Q: How does an antibody grip a site where greasy side chains lie among charged ones, across helices and strands? The target is an ArnR1-like winged helix-turn-helix domain-containing protein from a Deltaproteobacteria bacterium.

Target sequence: MGTDIHAARRGLLKFIAKQGGSIPMRELHTHSLVFYQAGHQAFSQIMEGLVADALVAFDEGVFLLTDKGRAALDREEGEER

Starting antibody Fv: VH: QVQLQHSGGGLEQPGGSLRISCAASGFSVSLYSMSWVRQAPGKGLQWVSTIRVTGGKTHYADSVRGRFTVSRDTSKNMVYLQMNSLRVEDTALYYCVKHQFGSDFWGQGTLVTVSS VL: DIQMTQSPATLSVSPGETVTLSCRASQSVSDRVAWYRHKAGQAPMILVSGAFPGASGAPARFSGSGYGTEFTLTITSLQSEDFAVYYCLQYGQYPYTFGQGTKVEVK

Computed backbone of the complex, before any changes:
Amino acid sequence: MGTDIHAARRGLLKFIAKQGGSIPMRELHTHSLVFYQAGHQAFSQIMEGLVADALVAFDEGVFLLTDKGRAALDREEGEER
Amino acid sequence: QVQLQHSGGGLEQPGGSLRISCAASGFSVSLYSMSWVRQAPGKGLQWVSTIRVTGGKTHYADSVRGRFTVSRDTSKNMVYLQMNSLRVEDTALYYCVKHQFGSDFWGQGTLVTVSS
Amino acid sequence: DIQMTQSPATLSVSPGETVTLSCRASQSVSDRVAWYRHKAGQAPMILVSGAFPGASGAPARFSGSGYGTEFTLTITSLQSEDFAVYYCLQYGQYPYTFGQGTKVEVK
């Protein structure tokens, strides 16, 4: 069972934005498992990376999209055109 | 690698003040909620305070509200607990805690002793 | 404030046994309970968090269960390092509160 970490990372960041910039950890983990087959270990590594890059923050069980994270998503969308 | 380094513990008299500190490395204190937890001699664990990411909101145990203030300095990557109007009952080993995804990281603690 | 009551206060068991520790909240905290093992001279170690079971990195012999007001920690095949004090913590609402602890000791 292979997980495309780069696709999962992009997808999780976009999903947080789609939820209005805030999502409980349980819900994001469920999305990660269902749509990217990224279980507990892969999910934790991906989210640690997103927080380390300051694209996401973790606040009492909730992931929050930062201004930097939103800007990164806006740049990526422009480059895909 | 996450590390939490404590400092500032010591002996104080009742009514005195003390600031204890937690230096973080391996993560930014501005991007995770952080807590203080203490254990008095012979007692169990007691949550003391949490500082949130959102708006820097702070929360306190009833026994310390109005006397203790949790804060952070993002430029130094530090979390502080300012303890005013100290009481003998505040004598404890104080732990700084980083909350992680279903886990947390604890420092080794710093001892605060309040006695006459 | 939500009071967390642990039982039993002390449990005397032999290595290799399976034990179940209990924690009751005075009002519902949904799944927002964590369990800690605290060995003398060390920082507490989180074993289980209800919001994200299995995320703590604790050994597989630890499992948590419960929702609302009643919670359990099950430890299968007790190891020497498991003779310690165990705490439950509710983090469903402020102020966060620990139970008074359960001491697990060698029979």

A: It has to cover nonpolar surface while giving polar groups partners to replace the water they lose. All structures and binding effects here are computed predictions, not measurements. Numbering runs sequentially along each chain. Binder residues carry VH or VL, and unprefixed residues are the target's. Each mutant is compared with the baseline, the best design so far.

Q: Is predicted binding impaired by VL Y to R at position 94?

A: No, it's enhanced, and this becomes the baseline. The CDR-L3 tyrosine only grazes E60, whereas arginine forms a salt bridge with it. VH R52 also gains a bridge to E60, so charge pairing plausibly explains the improvement.

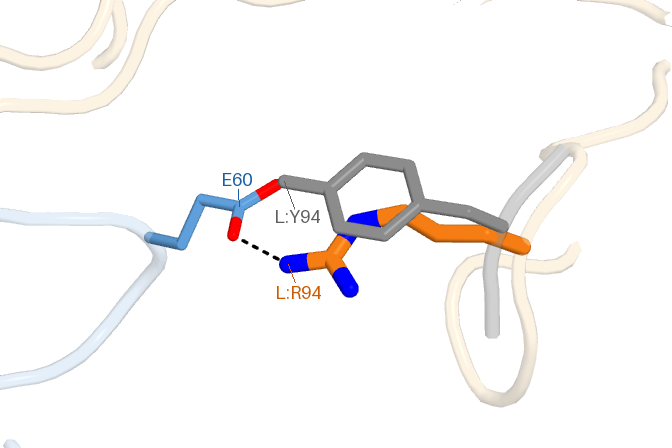
VL Y to R at position 94 beside E60, with the old side chain gray, the new one orange and target residues blue. In every panel, a dashed line is a polar contact in that particular model; only those that persist from model to model count as bonds in the text.

Q: True or false: VL F to N at position 52, G to T at 54 and A to D at 55 would favor binding.

A: False; predicted binding is about the same, and the baseline stays. VL N52 and VH F101 lack the earlier packing on M25, while VL D55 gains packing and a backbone hydrogen bond with H40. These changes may offset each other.

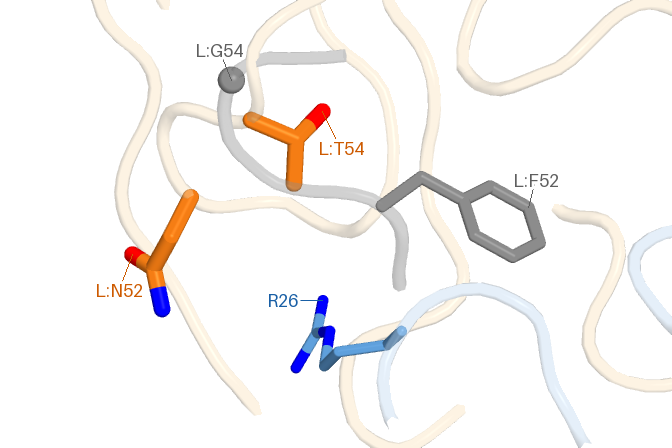
VL F to N at position 52 and G to T at 54, with R26, the old binder overlaid on the new pose.

Q: Do VH Y to M at position 32, R to L at 52 and T to S at 54, with VL G to I at 54, make a better or worse binder?

A: A far worse one, by prediction. VH L52 still touches D59 and E60 but cannot form salt bridges, and VH M32 loses V51. VH S54 preserves the hydrogen bonds to D59, and VL I54 reaches H40. No edit can be blamed alone.

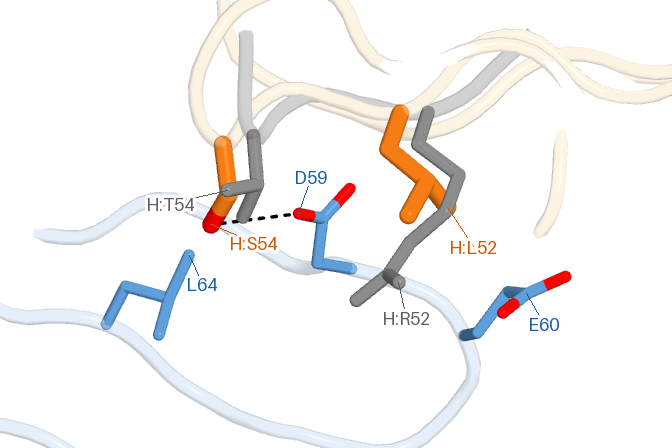
VH R to L at position 52 and T to S at 54, with D59, E60 and L64.

Q: Does affinity improve with VH L to M at position 31, T to N at 50 and R to N at 52, plus VL G to S at 54?

A: No, predicted affinity drops sharply. VH N50 hydrogen-bonds to E60, but VH N52 lacks both salt bridges, and VH M31 retains only A54. The backbone bonds from VH positions 31 and 33 to F58 disappear, suggesting a looser hold on that strand.

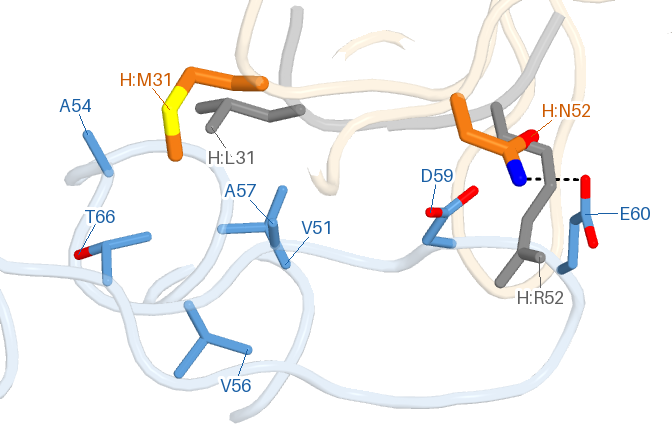
VH L to M at position 31 and R to N at 52, with A54, D59 and E60.

Q: Where does a mutant land with VH T to N at position 54, F to Y at 101 and G to I at 102, plus VL F to L at 52?

A: Below the baseline in predicted binding. VH Y101 trades M47 and E48 for H29, F43 and S44, perhaps because its hydroxyl suits the nonpolar patch poorly. VH N54 also loses a hydrogen bond to D59, and VL L52 touches H29 instead of M25.

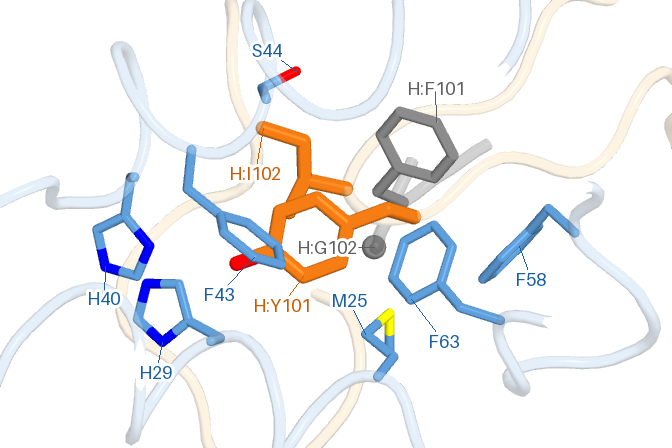
VH F to Y at position 101 and G to I at 102, with M25, F43, S44 and F58.

Q: Is binding stronger or weaker with VH L to W at position 31, R to S at 52 and Q to L at 100, plus VL A to P at 51?

A: Much weaker, as modelled. VH W31 keeps the backbone bond to F58, but the target's acids lose partners: VH S52 makes no salt bridges, VH L100 drops the hydrogen bond to E48, and VH T54 stops bonding to D59.

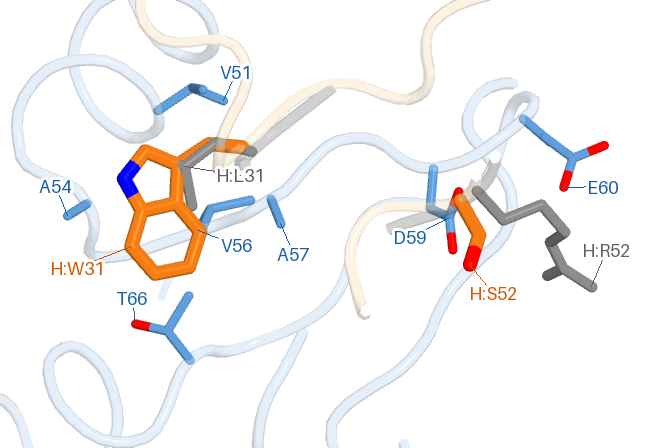
VH L to W at position 31 and R to S at 52, with A57, D59, E60 and T66.

Q: True or false: VH Y to F at position 32, with VL F to Y at 52, G to R at 54 and Y to L at 96, would favor binding.

A: False; they are predicted to disfavor it strongly. VH F32 keeps its packing and VL Y52 adds H29 and H40. However, E60 loses hydrogen bonds from VL position 96 and VH S33, which may outweigh that extra contact.

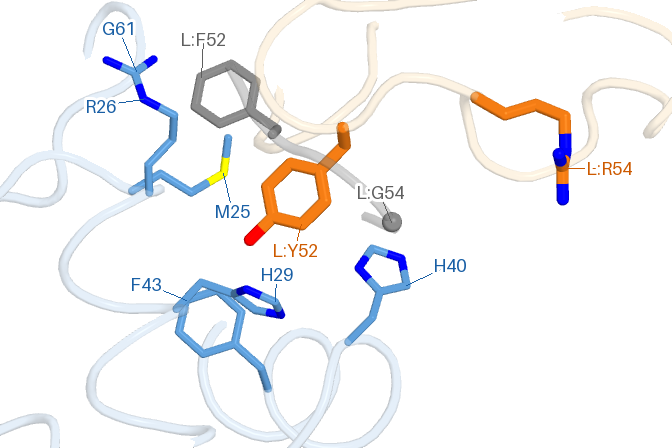
VL F to Y at position 52 and G to R at 54, with M25, H29 and H40.

Q: Is binding impaired by VH Y to D at position 32 and V to L at 53, with VL D to P at 31 and A to V at 51?

A: Yes, severely, in the prediction. In the baseline, VH Y32 rests against V51 and F58, VH V53 against A57, D59 and L64, and VL D31 pairs with R26. The mutant cannot be placed reliably, so its contacts offer no explanation.

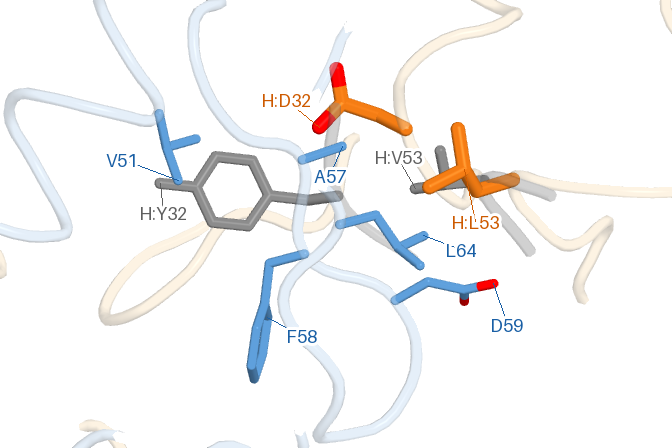
VH V to L at position 53 and Y to D at 32, with V51, F58, D59 and L64.

Q: Do VH L to D at position 31, T to V at 54 and S to R at 103 make a better or worse binder?

A: A better one, by prediction, and all three carry forward. The binder shifts, giving up backbone bonds to F58 and the hydrogen bonds from VH position 54 to D59. VH Y32 now bonds to the backbone of V51 and A52, and VL R32 to that of E60, while VH R103 just brushes E48. The gain may come from the new seating as a whole.

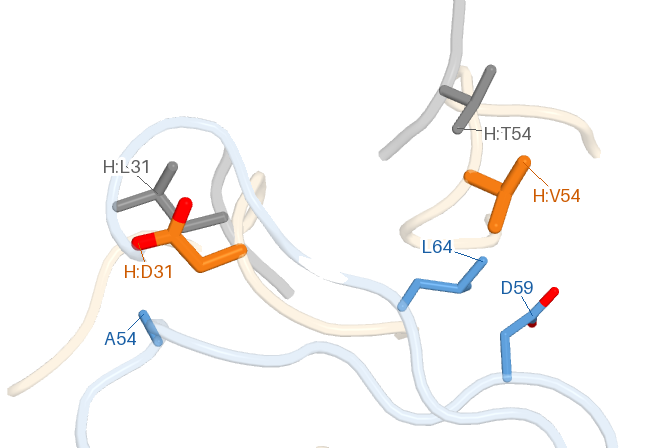
VH L to D at position 31 and T to V at 54, with A54, D59 and L64, the old binder overlaid on the new pose.

Q: Does affinity improve with VH G to L at position 102 and D to E at 104, plus VL A to L at 55 and R to Y at 94?

A: Yes, predicted affinity improves, making this the baseline. VH L102 lies against S44 and bonds through its backbone to E48, which VL L55 also covers. VL Y94 exchanges the salt bridge for packing and hydrogen bonds with D59 and E60. VH E104 makes no lasting contact. Broader packing may be what helps.

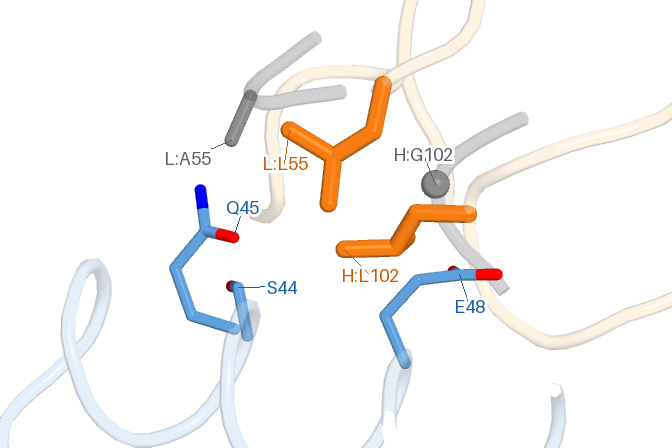
VL A to L at position 55 and VH G to L at 102, with S44, Q45 and E48, the old binder overlaid on the new pose.

Q: Where does a mutant land with VH Y to G at position 32 and F to W at 101, plus VL Y to M at 94 and Y to G at 96?

A: Below the baseline, as computed. VH W101 still occupies the nonpolar patch, but the glycines abandon their tyrosines' contacts with A52, D59 and E60, and VL M94 loses D59. Removing those rings and hydroxyls is a plausible cost.

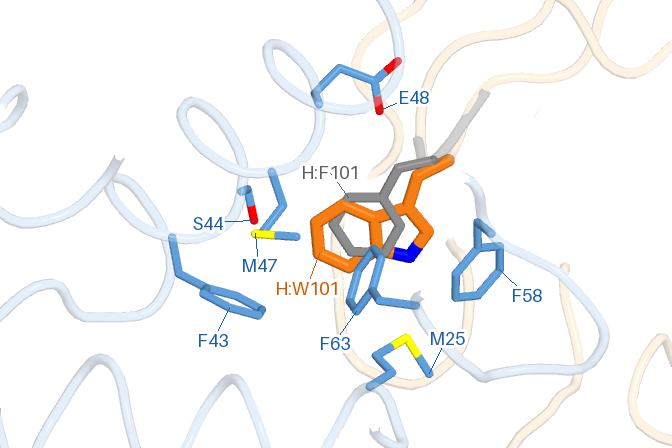
VH F to W at position 101, with M25, F43, M47, F58 and F63.

Q: Is binding stronger or weaker with VH D to W at position 31, R to K at 52 and R to P at 103, plus VL D to E at 31?

A: Far weaker, by prediction. The pose moves, and salt bridges from VH position 31 to K68 and VH position 52 to D59 vanish. VH P103 loses the backbone bond to E48, consistent with proline having no amide hydrogen to donate.

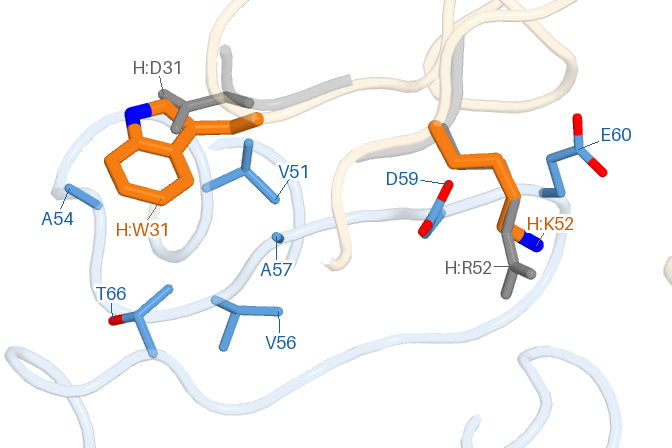
VH D to W at position 31 and R to K at 52, with A54, D59 and T66, the old binder overlaid on the new pose.

Q: Is binding impaired by VL Y to H at position 94?

A: No, predicted binding is preserved, and the baseline keeps tyrosine. Histidine maintains the hydrogen bonds with D59 and E60, suggesting that either polar ring serves here.

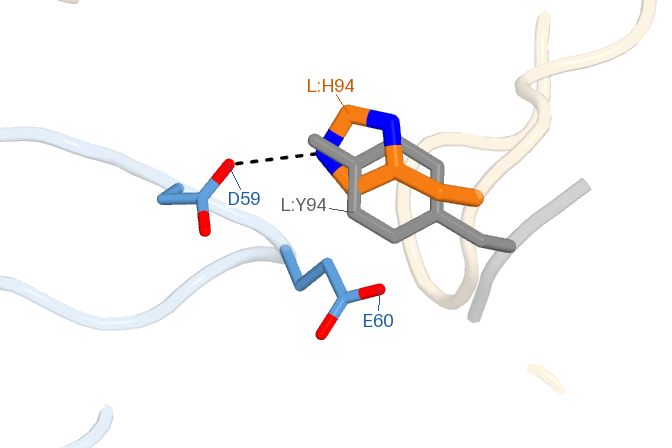
VL Y to H at position 94, with D59 and E60.

Q: True or false: VH F to L at position 101 and L to R at 102, with VL D to A at 31 and G to Y at 92, would favor binding.

A: False; modelled binding falls steeply. The smaller VH L101 no longer reaches M25 or F43, VH R102 loses S44, and neither new VL residue holds a contact. Poorer filling of the nonpolar patch may contribute, though the bridge from VH D31 to K68 also goes.

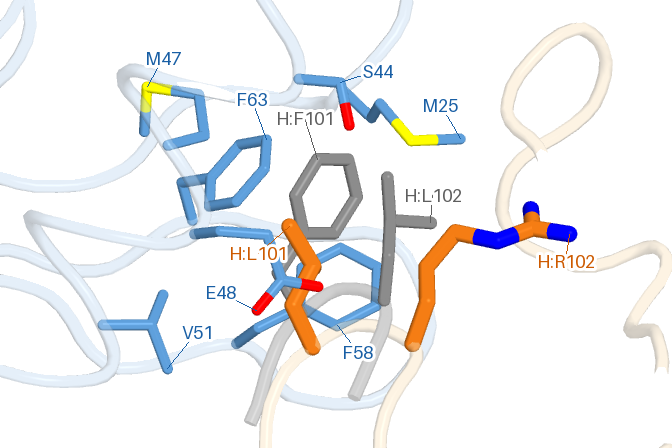
VH F to L at position 101 and L to R at 102, with M25, S44, M47 and E48.

Q: Do VH V to L at position 53, with VL R to W at 32 and Q to R at 93, make a better or worse binder?

A: A worse one, as predicted. VH L53 keeps A57, and VL R93 finds no steady partner. VL W32 still touches G61 but loses the bond to the E60 backbone, and VH D31 parts from K68. Either polar loss could matter.

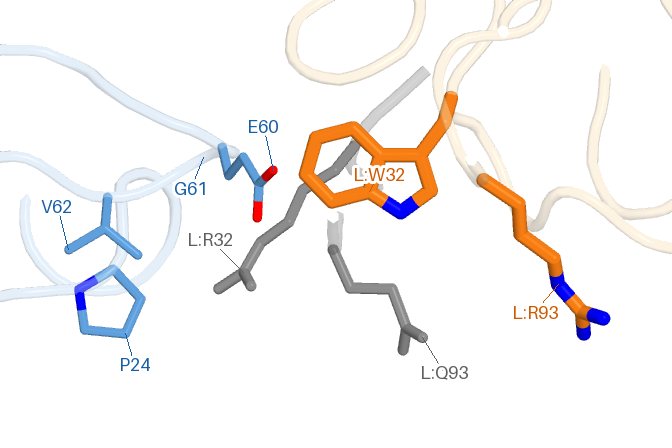
VL R to W at position 32 and Q to R at 93, with E60 and G61.

Q: Does VH R to P at position 52 improve affinity?

A: No, predicted affinity is steady, and arginine stays. Proline gives up the salt bridge and hardly touches D59. That bridge therefore seems dispensable in this baseline, a caution against blaming this position alone for earlier losses.

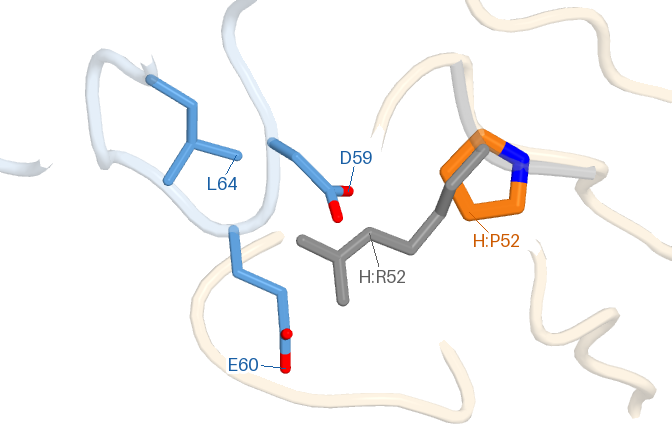
VH R to P at position 52, with D59, E60 and L64.

Q: Where does a mutant land with VH V to T at position 54, L to G at 102 and R to S at 103?

A: Far below the baseline in predicted binding. Restoring these starting residues removes packing on L64 and S44, along with the CDR-H3 hydrogen bonds to E48, including that of VH Q100. The three matter as a group, but their shares are unresolved.

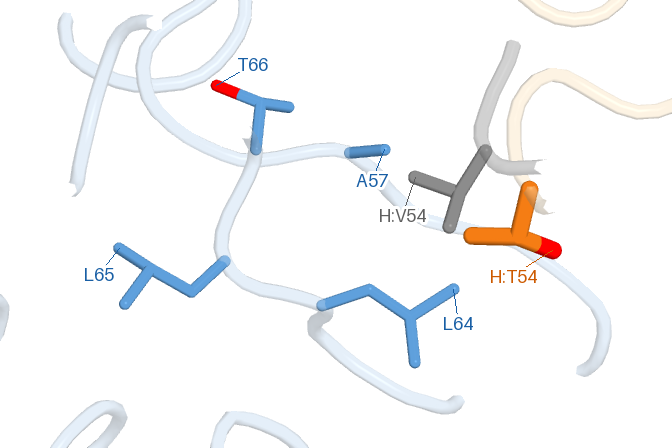
VH V to T at position 54, with A57 and L64.

Q: Which design comes out best overall?

A: The one carrying VH D31, V54, L102, R103 and E104, with VL L55 and the original VL Y94. It is predicted to bind far better than the start, with a confidently modelled interface.

Its sequence: VH: QVQLQHSGGGLEQPGGSLRISCAASGFSVSDYSMSWVRQAPGKGLQWVSTIRVVGGKTHYADSVRGRFTVSRDTSKNMVYLQMNSLRVEDTALYYCVKHQFLREFWGQGTLVTVSS VL: DIQMTQSPATLSVSPGETVTLSCRASQSVSDRVAWYRHKAGQAPMILVSGAFPGLSGAPARFSGSGYGTEFTLTITSLQSEDFAVYYCLQYGQYPYTFGQGTKVEVK

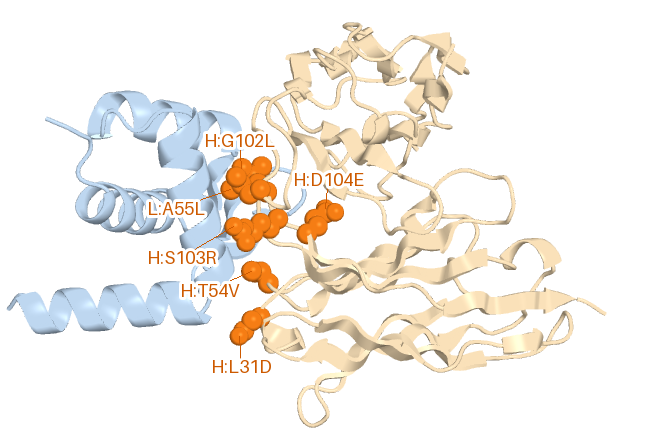
The final complex, with the target pale blue, the binder pale orange and side chains that differ from the start as orange spheres.

Q: What does this target want from a binder?

A: The predictions favor phenylalanine at VH 101, against M25, F43, M47, F58 and F63. Beside it, they favor hydrogen bonds to E48 from VH Q100 and the backbone of VH L102 and R103, with nonpolar packing from VL L55 and, over at L64, VH V54. Around D59 and E60, they favor hydrogen-bonding side chains: tyrosine or histidine at VL 94, tyrosine at VL 96 and arginine at VL 32. VH Y32 holds A52 and VH D31 pairs with K68, while the charge at VH 52 appears optional in this design.

They disfavor combinations that shrink VH 101, strip those tyrosines to glycine or aliphatic residues, or undo the CDR-H3 bonds to E48. Those warnings come from grouped edits, so each position's role remains an inference.